A lysine on a loop near the amino terminus stood out in the binding site of the target, an SHSP domain-containing protein from Haloarculaceae. It met the starting minibinder, a chain of 92 residues, through salt bridges, backbone hydrogen bonds and aromatic packing. All structures and outcomes described here were computed rather than measured.

Target sequence: MVTHHPAKGVELYREDDAFVVLVELSGFDREDVDLRWHDRHLHVEAERHDPGERSRVFHRSIGLPRSIREADITATIEDGVLEVTLPLDDREREGRRIDIT

Starting binder sequence: LDLRVTVTVKIKIKGPVEFKLTVGLDPDDPNILVLKVRFNDDDYTFKFFLDPDGSNSYEIDFTETDGDYEIDIKIKIDDDNNVKVTVKVEEL

Here is the predicted structure of the unmutated complex.
């Protein structure tokens, strides 16, 4: 019989062309979670405050070491786990191309 | 092991809590850094892929307030695989 809480935290994995970030969000619905990408950081914020119950507030800021194709970031929540897929910018792997405007 | 990792840990705990911290490479996958924090009934797990030929400049700022406790876990890994872990736990 298991009596402790599920593990909380952040797992960060690398696939061939993406980072995958797993965030445990037990106790939060999709509507309670604010997910943003800004300045090479993934921000996950959630708050649940019910009258007569304990408030739960968390913030996760995750800075990645590689450039990310921001427009192609995807996220799902299933079974209390937020899974974010952050595709690598192919230009960074081959050197950065600079557009002249 | 293919990776060299230097770990610095700073812990500040205020209150009567049971606490355990482990940091190390996954014995089954030496490219994965694993940090586990346990206090009382709460378990926290952090895993990071470390590229032996690339940048591993990760930053984690993990904060949580859960009625009875405030926890703050900060993890910073630099390009030389120096890992700095700061854990603060306070009972409110």
């Amino acid at each position: 019989m298991v009596t402790h809480h599920p593990a909380k935290g952040v797992e960060l994995y690398r696939e061939d062309d993406a980072f995958v970030v797993l965030v445990e969000l037990s106790g939060f619905d999709r509507e309670d979670v604010d997910l943003r990408w800004h300045d090479r950081h993934l921000h996950v914020e959630a708050e649940r405050h019910d009258p007569g119950e304990r408030s739960r507030v968390f913030h996760r800021s995750i800075g990645l070491p590689r450039s990310i194709r921001e427009a192609d970031i995807t996220a799902t929540i299933e079974d209390g786990v937020l899974e974010v897929t952050l595709p690598l910018d192919d230009r960074e792997r081959e050197g950065r191309r600079i557009d002249i405007t | 092991l293919d990776l060299r990792v230097t770990v610095t840990v700073k812990i500040k705990i205020k209150g009567p809590v049971e606490f355990k911290l482990t940091v190390g490479l996954d014995p089954d996958d030496p490219n994965i850094l694993v940090l586990k924090v346990r206090f009382n009934d709460d378990d926290y797990t952090f895993k990071f892929f470390l590229d032996p030929d690339g940048s591993n400049s990760y930053e984690i700022d993990f904060t949580e307030t859960d009625g009875d406790y405030e926890i703050d876990i900060k993890i910073k890994i630099d390009d030389d695989n120096n890992v700095k872990v700061t854990v603060k736990v306070e009972e409110l």

The binder paired with two target strands. Its strand 4 ran along the target from that lysine, Lys8, to Leu12, while its strand 5 and the following loop ran along target Val57 to Gly63. Each trial made three changes to the running best binder. Below, target residues are identified as such, and all others belong to the binder.

Trial 1 changed Asp43 to Gln, Phe48 to Pro and Glu64 to Lys, and was predicted to be severely damaging. The variant could not be placed reliably on the target. Glu64 had formed salt bridges with target Lys8 and Arg60, which might repel a lysine, and proline may have distorted strand 4.

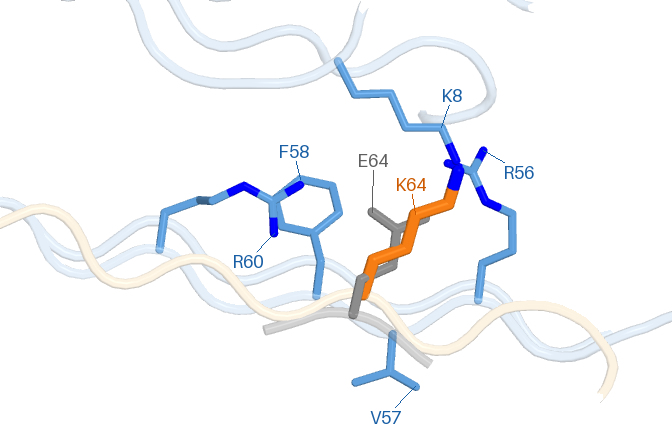
Glu64 to Lys, laid onto the earlier pose near target Lys8, Phe58 and Arg60, with the old side chain gray, the new one orange and target residues blue. The close-ups each come from a single predicted structure, whose polar contacts are dashed; the description keeps to bonds found in a majority of the models.

In trial 2, Pro52 to Glu, Ser55 to Pro and Ile60 to Val gave a predicted gain and were carried forward. Loop residue Ser55 had only grazed target Pro65, whereas the proline rested against target Arg66 and perhaps stiffened the loop. Val60 met target Ile62 more lightly than isoleucine had, and position 52 made no lasting contact in either form.

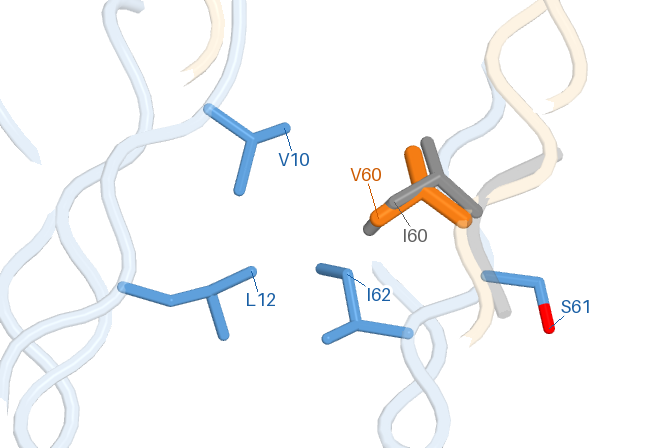
Ile60 to Val beside target Val10, Leu12, Ser61 and Ile62.

Trial 3, with Lys47 to Trp, Val60 to Asn and Glu64 to Tyr, scored far below the running best. No dependable pose emerged. Lys47 had lain against target Glu11, so tryptophan removed a complementary charge, while asparagine would bring a polar amide near the hydrophobic target Leu12 and Ile62. Tyrosine also removed the acid beside target Lys8 and Arg60.

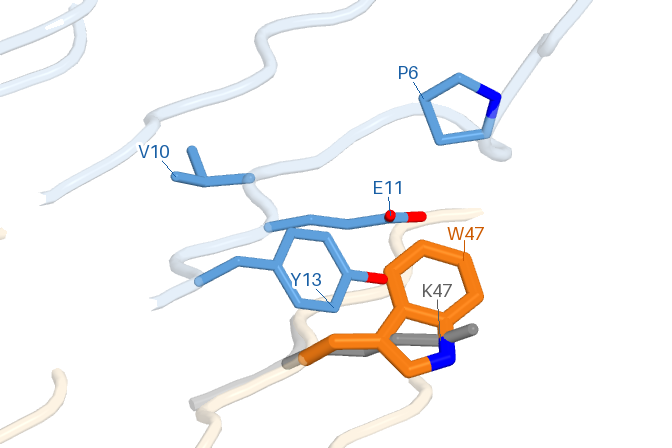
Lys47 to Trp, laid onto the earlier pose near target Val10, Glu11 and Tyr13.

Trial 4 combined Ser57 to Asp, Glu64 to Asp and Lys74 to Asp, was computed to be favorable, and became the running best. The shorter Asp64 gave up its salt bridges to target Lys8 and Arg60, showing that they were dispensable. Asp57 remained peripheral and Asp74 made no steady contact. The benefit may have been indirect: Phe48 moved from target Leu12 to Ile62, Asp51 formed a salt bridge with target Arg66, and Thr63 gained a hydrogen bond to the backbone of target Val57.

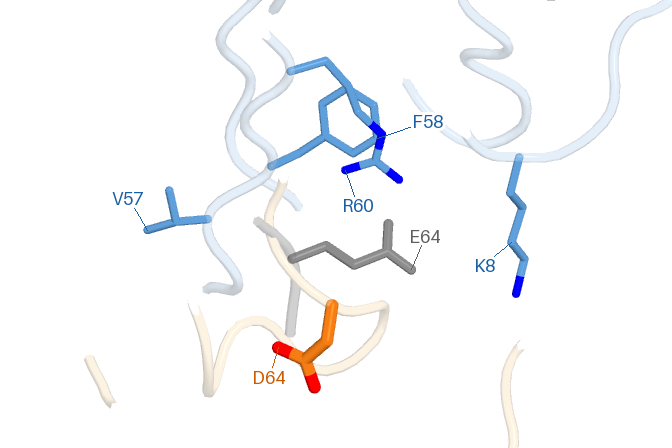
Glu64 to Asp with target Lys8, Val57, Phe58 and Arg60.

Phe46 to Arg, Phe48 to Arg and Phe62 to Asp brought a large predicted loss in trial 5, with no credible pose. The rings had covered target Gly9 and Val10, Ile62, and Arg60, respectively. Charged groups are costly to shield from water and probably could not replace this packing.

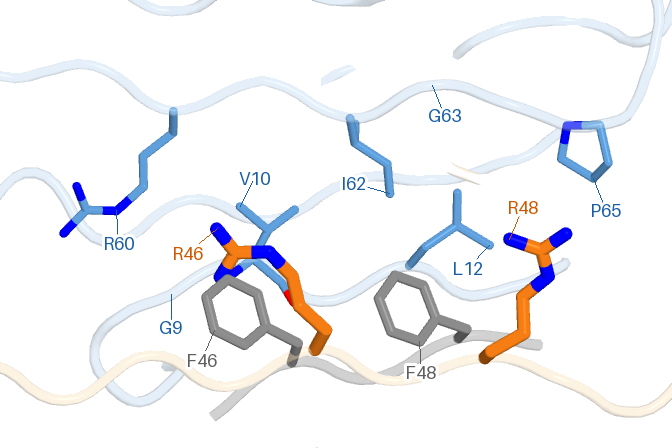
Phe46 to Arg and Phe48 to Arg, laid onto the earlier pose near target Val10, Leu12, Arg60 and Ile62.

Trial 6 changed Thr45 to Arg, Lys47 to Tyr and Tyr58 to Asp, and was computed to be unfavorable. The binder took a different pose, with strand 4 slipping two residues so that position 45 paired with target Val10 and Leu12 instead of Lys8 and Val10. Asp58 formed salt bridges with target Arg14 and Arg66, which apparently did not compensate for losing the tyrosine's packing against target Leu12, Leu64 and Pro65.

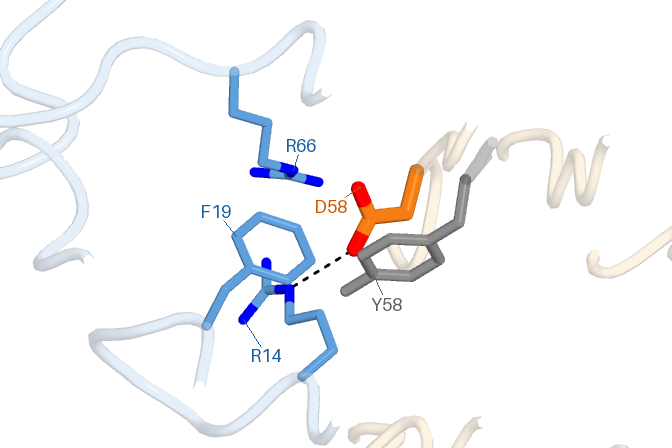
Tyr58 to Asp near target Arg14, Phe19 and Arg66, with the old binder laid onto the new pose.

In trial 7, Asp53 to Ser, Glu59 to Phe and Val60 to Arg were predicted to be highly damaging. The binder's placement became uncertain. Phenylalanine could not reproduce the hydrogen bond from Glu59 to target His41, and arginine probably fitted poorly where Val60 had lain against target Ile62.

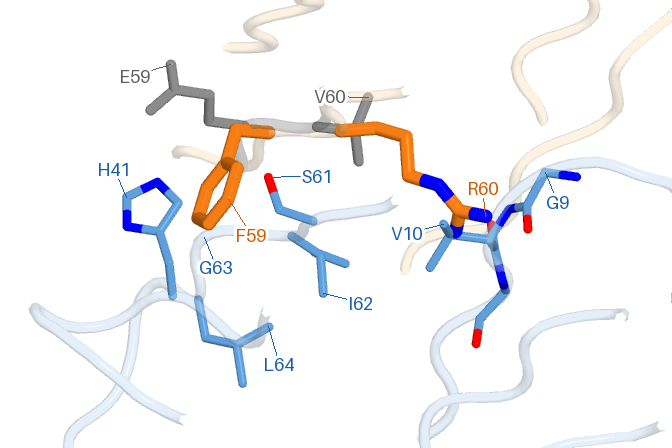
Glu59 to Phe and Val60 to Arg, laid onto the earlier pose near target His41, Ile62 and Gly63.

Trial 8 introduced Ile32 to Trp, Tyr58 to Phe and Asp66 to Glu, and scored far below the running best. Trp32 reached target Leu12 as well as Tyr13, but Phe58 lost contact with target Leu64, and Glu66 lost the salt bridge to target Arg56. Those losses may have outweighed the added packing.

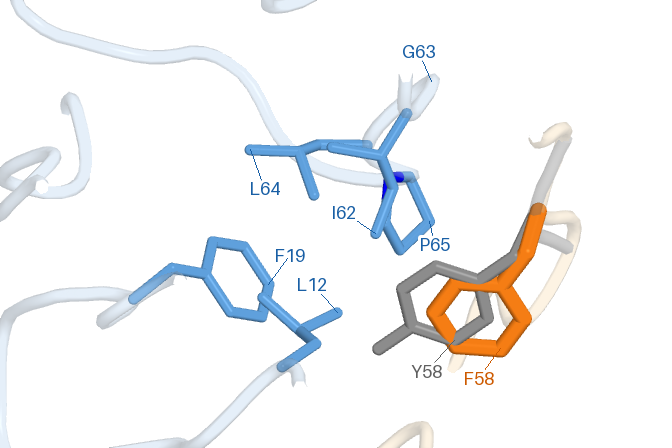
Tyr58 to Phe among target Leu12, Phe19, Leu64 and Pro65.

For trial 9, Phe48 to Met, Tyr58 to Ile and Asp61 to Ser produced a predicted loss. Met48 left target Ile62 and only brushed target Leu12, while Ile58 settled against target Ile62, away from the patch the tyrosine had covered. Ser61 kept its backbone pairing with target Ser61 but lost the additional hydrogen bond. The aliphatic side chains seemed to fill this surface less well than the rings.

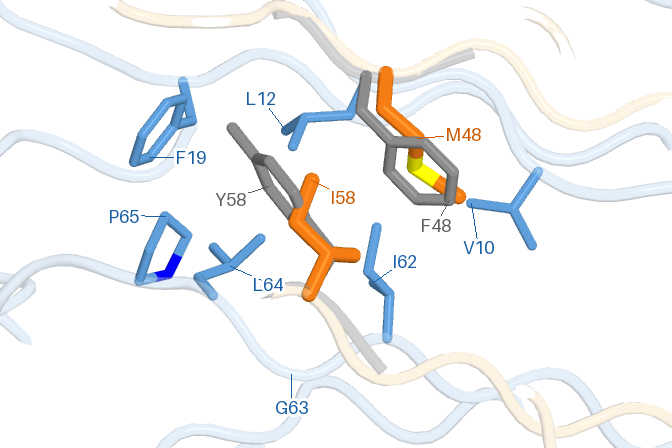
Tyr58 to Ile and Phe48 to Met with target Leu12, Ile62, Leu64 and Pro65.

Trial 10 changed Tyr44 to Phe, Asp57 to Ser and Phe62 to Tyr. The set was predicted to be tolerated, scoring about level with the running best, and was not kept. Phe44 still lay against target Lys8 and also reached target Gly9 and Arg60, while Tyr62 stayed on target Arg60. At both positions the ring appeared to matter more than the hydroxyl.

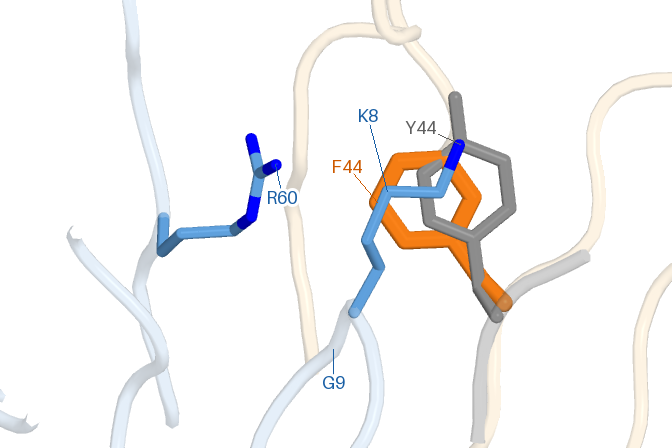
Tyr44 to Phe beside target Lys8, Gly9 and Arg60.

Asp53 to Glu, Asn56 to Arg and Thr63 to Asp were computed to be strongly unfavorable in trial 11. The two loop positions lost only marginal contacts. Asp63 retained its main-chain bonds but lost the threonine's side-chain hydrogen bonds to the backbone of target Val57 and His59, along with its packing against that histidine. Aspartate lacks a hydroxyl to donate such bonds, a plausible cause of the decline.

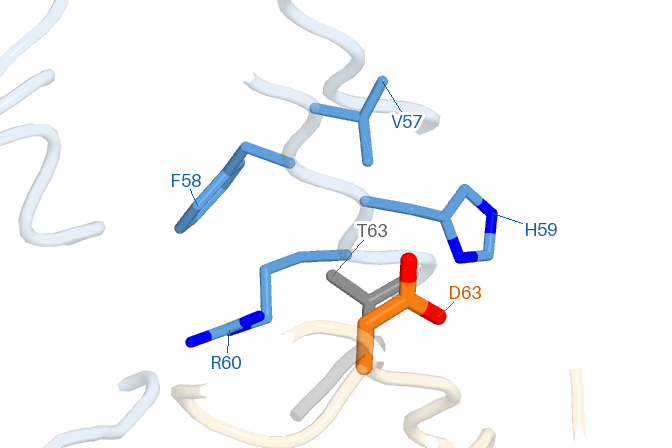
Thr63 to Asp with target Val57, Phe58, His59 and Arg60.

Trial 12 brought together Phe49 to Met, Tyr58 to Phe and Thr63 to Asp, for a large predicted loss. Met49 preserved the pairing with target Leu12 and added contact with target Tyr13. However, Phe58 again missed target Leu64, and Asp63 again lacked the threonine's side-chain bonds. As in trial 11, Glu70 lost its hydrogen bond to target His59.

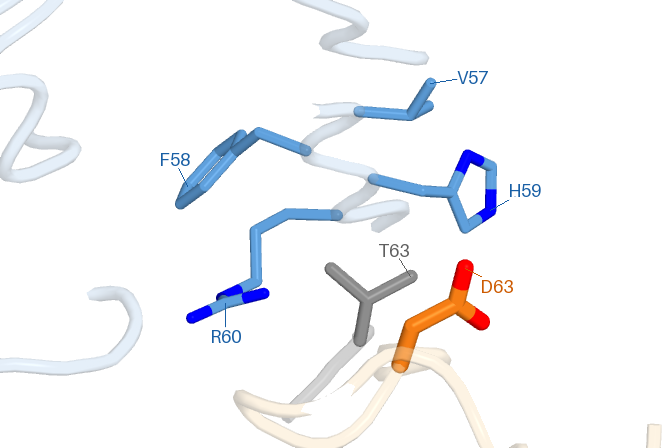
Thr63 to Asp alongside the target strand from Val57 to Arg60.

With Thr45 to Pro, Tyr58 to Phe and Asp66 to Glu, trial 13 scored below the running best. Proline, which has no amide hydrogen, lost the pairing with target Lys8 and Val10 and touched target Ala7 instead. Glu66 held the salt bridge to target Arg56 this time. Every variant with Phe58 had lost its contact with target Leu64 and fared worse, suggesting a role for the tyrosine hydroxyl, although that change was never made alone.

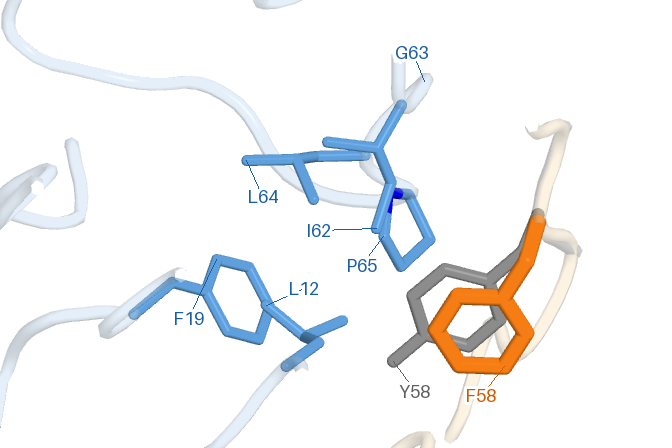
Tyr58 to Phe near target Leu12, Ile62, Leu64 and Pro65.

Trial 14 changed Ile13 to Val, Thr65 to Asn and Lys76 to Glu, was predicted to be advantageous, and became the running best. Position 65 exchanged a hydrogen bond to target Lys8 for a backbone hydrogen bond to target Arg56, and Pro55 regained contact with target Arg66. Neither Val13 nor Glu76 engaged the target steadily, though the added negative charge may have suited this arginine-rich site.

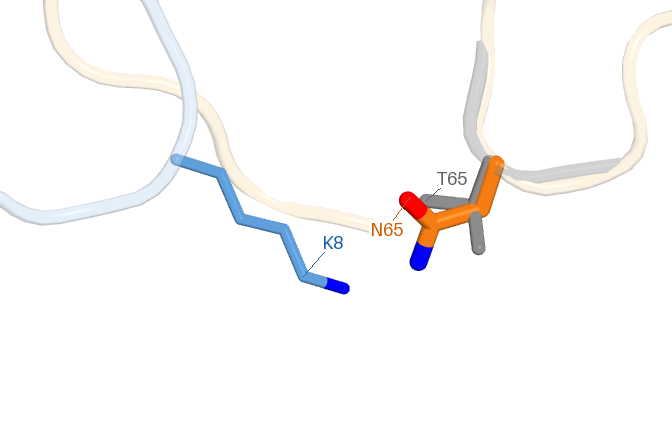
Thr65 to Asn near target Lys8.

In trial 15, Thr63 to Ser, Asp66 to Val and Glu70 to Asp were computed to be markedly unfavorable. Despite its hydroxyl, Ser63 kept only the main-chain bonds, so the threonine methyl may have helped to orient the side chain. Val66 lost the links to target Arg54 and Arg56, and the shorter Asp70 no longer reached target His59.

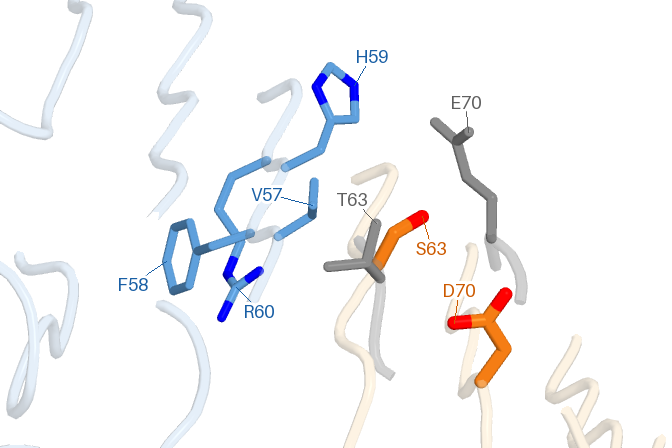
Thr63 to Ser and Glu70 to Asp with target Val57, His59 and Arg60.

Trial 16, comprising Phe46 to Tyr, Lys47 to Asn and Asp66 to Gln, gave a steep predicted loss. Tyr46 still covered target Gly9 and Val10, but Asn47 lost both the pairing with target Val10 and Leu12 and the contact with target Glu11. Asparagine's low preference for strands may have contributed. The neutral Gln66 kept a backbone bond to target Arg56 without the salt bridge.

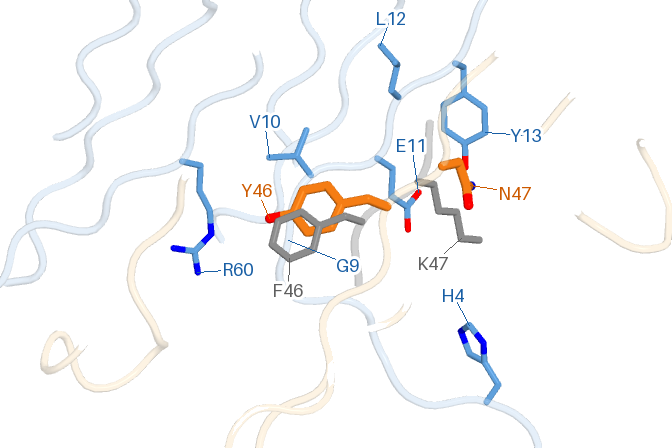
Lys47 to Asn and Phe46 to Tyr along target Gly9 to Tyr13.

Lys47 to Gln, Asp61 to Glu and Glu70 to Arg were predicted to be very damaging in trial 17. The pose shifted, and Gln47 remained paired with target Leu12 but left target Val10 and Glu11. Positions 61 and 70 both lost contact with target His59. Every replacement of Lys47 had accompanied a disturbed interface, consistent with its charge helping to align strand 4.

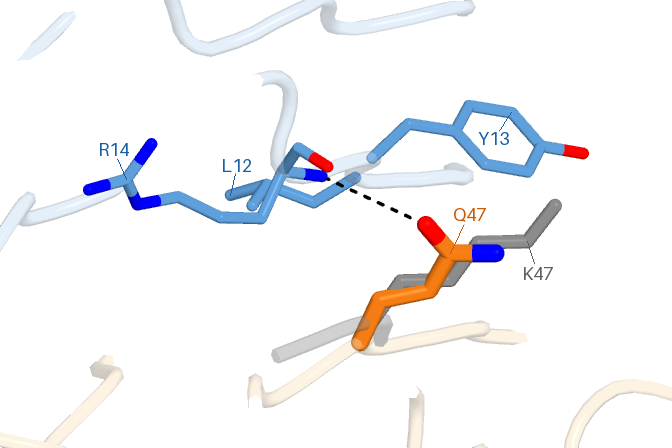
Lys47 to Gln near target Leu12, Tyr13 and Arg14, with the old binder laid onto the new pose.

Trial 18 changed Asp42 to Tyr, Phe46 to Leu and Phe62 to Thr, and scored far below the running best. In a shifted pose, Tyr42 lacked the salt bridge to target Lys8, and Tyr44 and Thr45 also lost their hold on that lysine. Leu46 only skimmed target Val10, although Thr62 still met target Arg60. Losing the acid and both phenyl rings probably loosened this end of the interface.

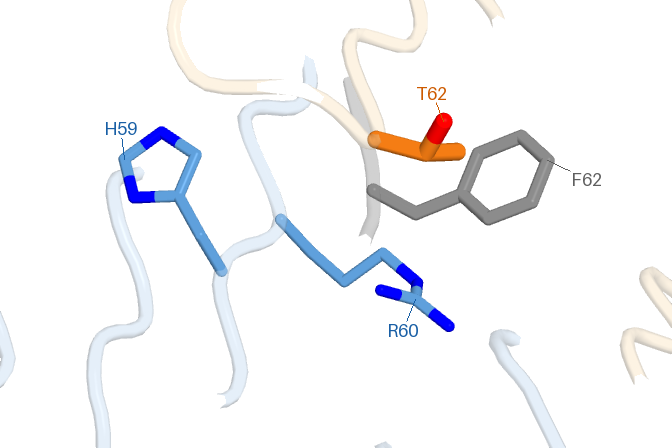
Phe62 to Thr beside target His59 and Arg60.

The overall best design came from trial 14 and also carried the changes of trials 2 and 4. It scored far above the starting binder, and its interface was predicted with confidence.

Final binder sequence: LDLRVTVTVKIKVKGPVEFKLTVGLDPDDPNILVLKVRFNDDDYTFKFFLDEDGPNDYEVDFTDNDGDYEIDIDIEIDDDNNVKVTVKVEEL

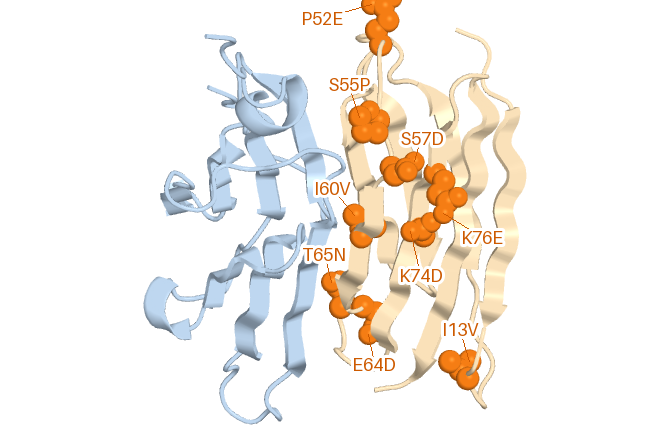
The final complex, with the target pale blue, the binder pale orange and side chains that differ from the start as orange spheres.

Because changes always came in groups, the preferences at single positions remained inferences. The predictions favored a binder that paired with both target strands, through positions 45, 47 and 49 on one side and 59, 61 and 63 on the other. They favored aromatic rings at 44, 46, 48 and 62, a compact hydrophobic residue at 60 against target Ile62, and tyrosine at 58 over target Leu12, Leu64 and Pro65. The preferred polar residues were Lys47 beside target Glu11, Thr63 and Glu70 at target His59, and aspartates at 42, 51 and 66 facing the target's Lys8, Arg14 and Arg66, and Arg56, respectively. The predictions weighed against proline in strand 4, charged residues at the hydrophobic packing positions, and even conservative replacements of Tyr58 or Thr63.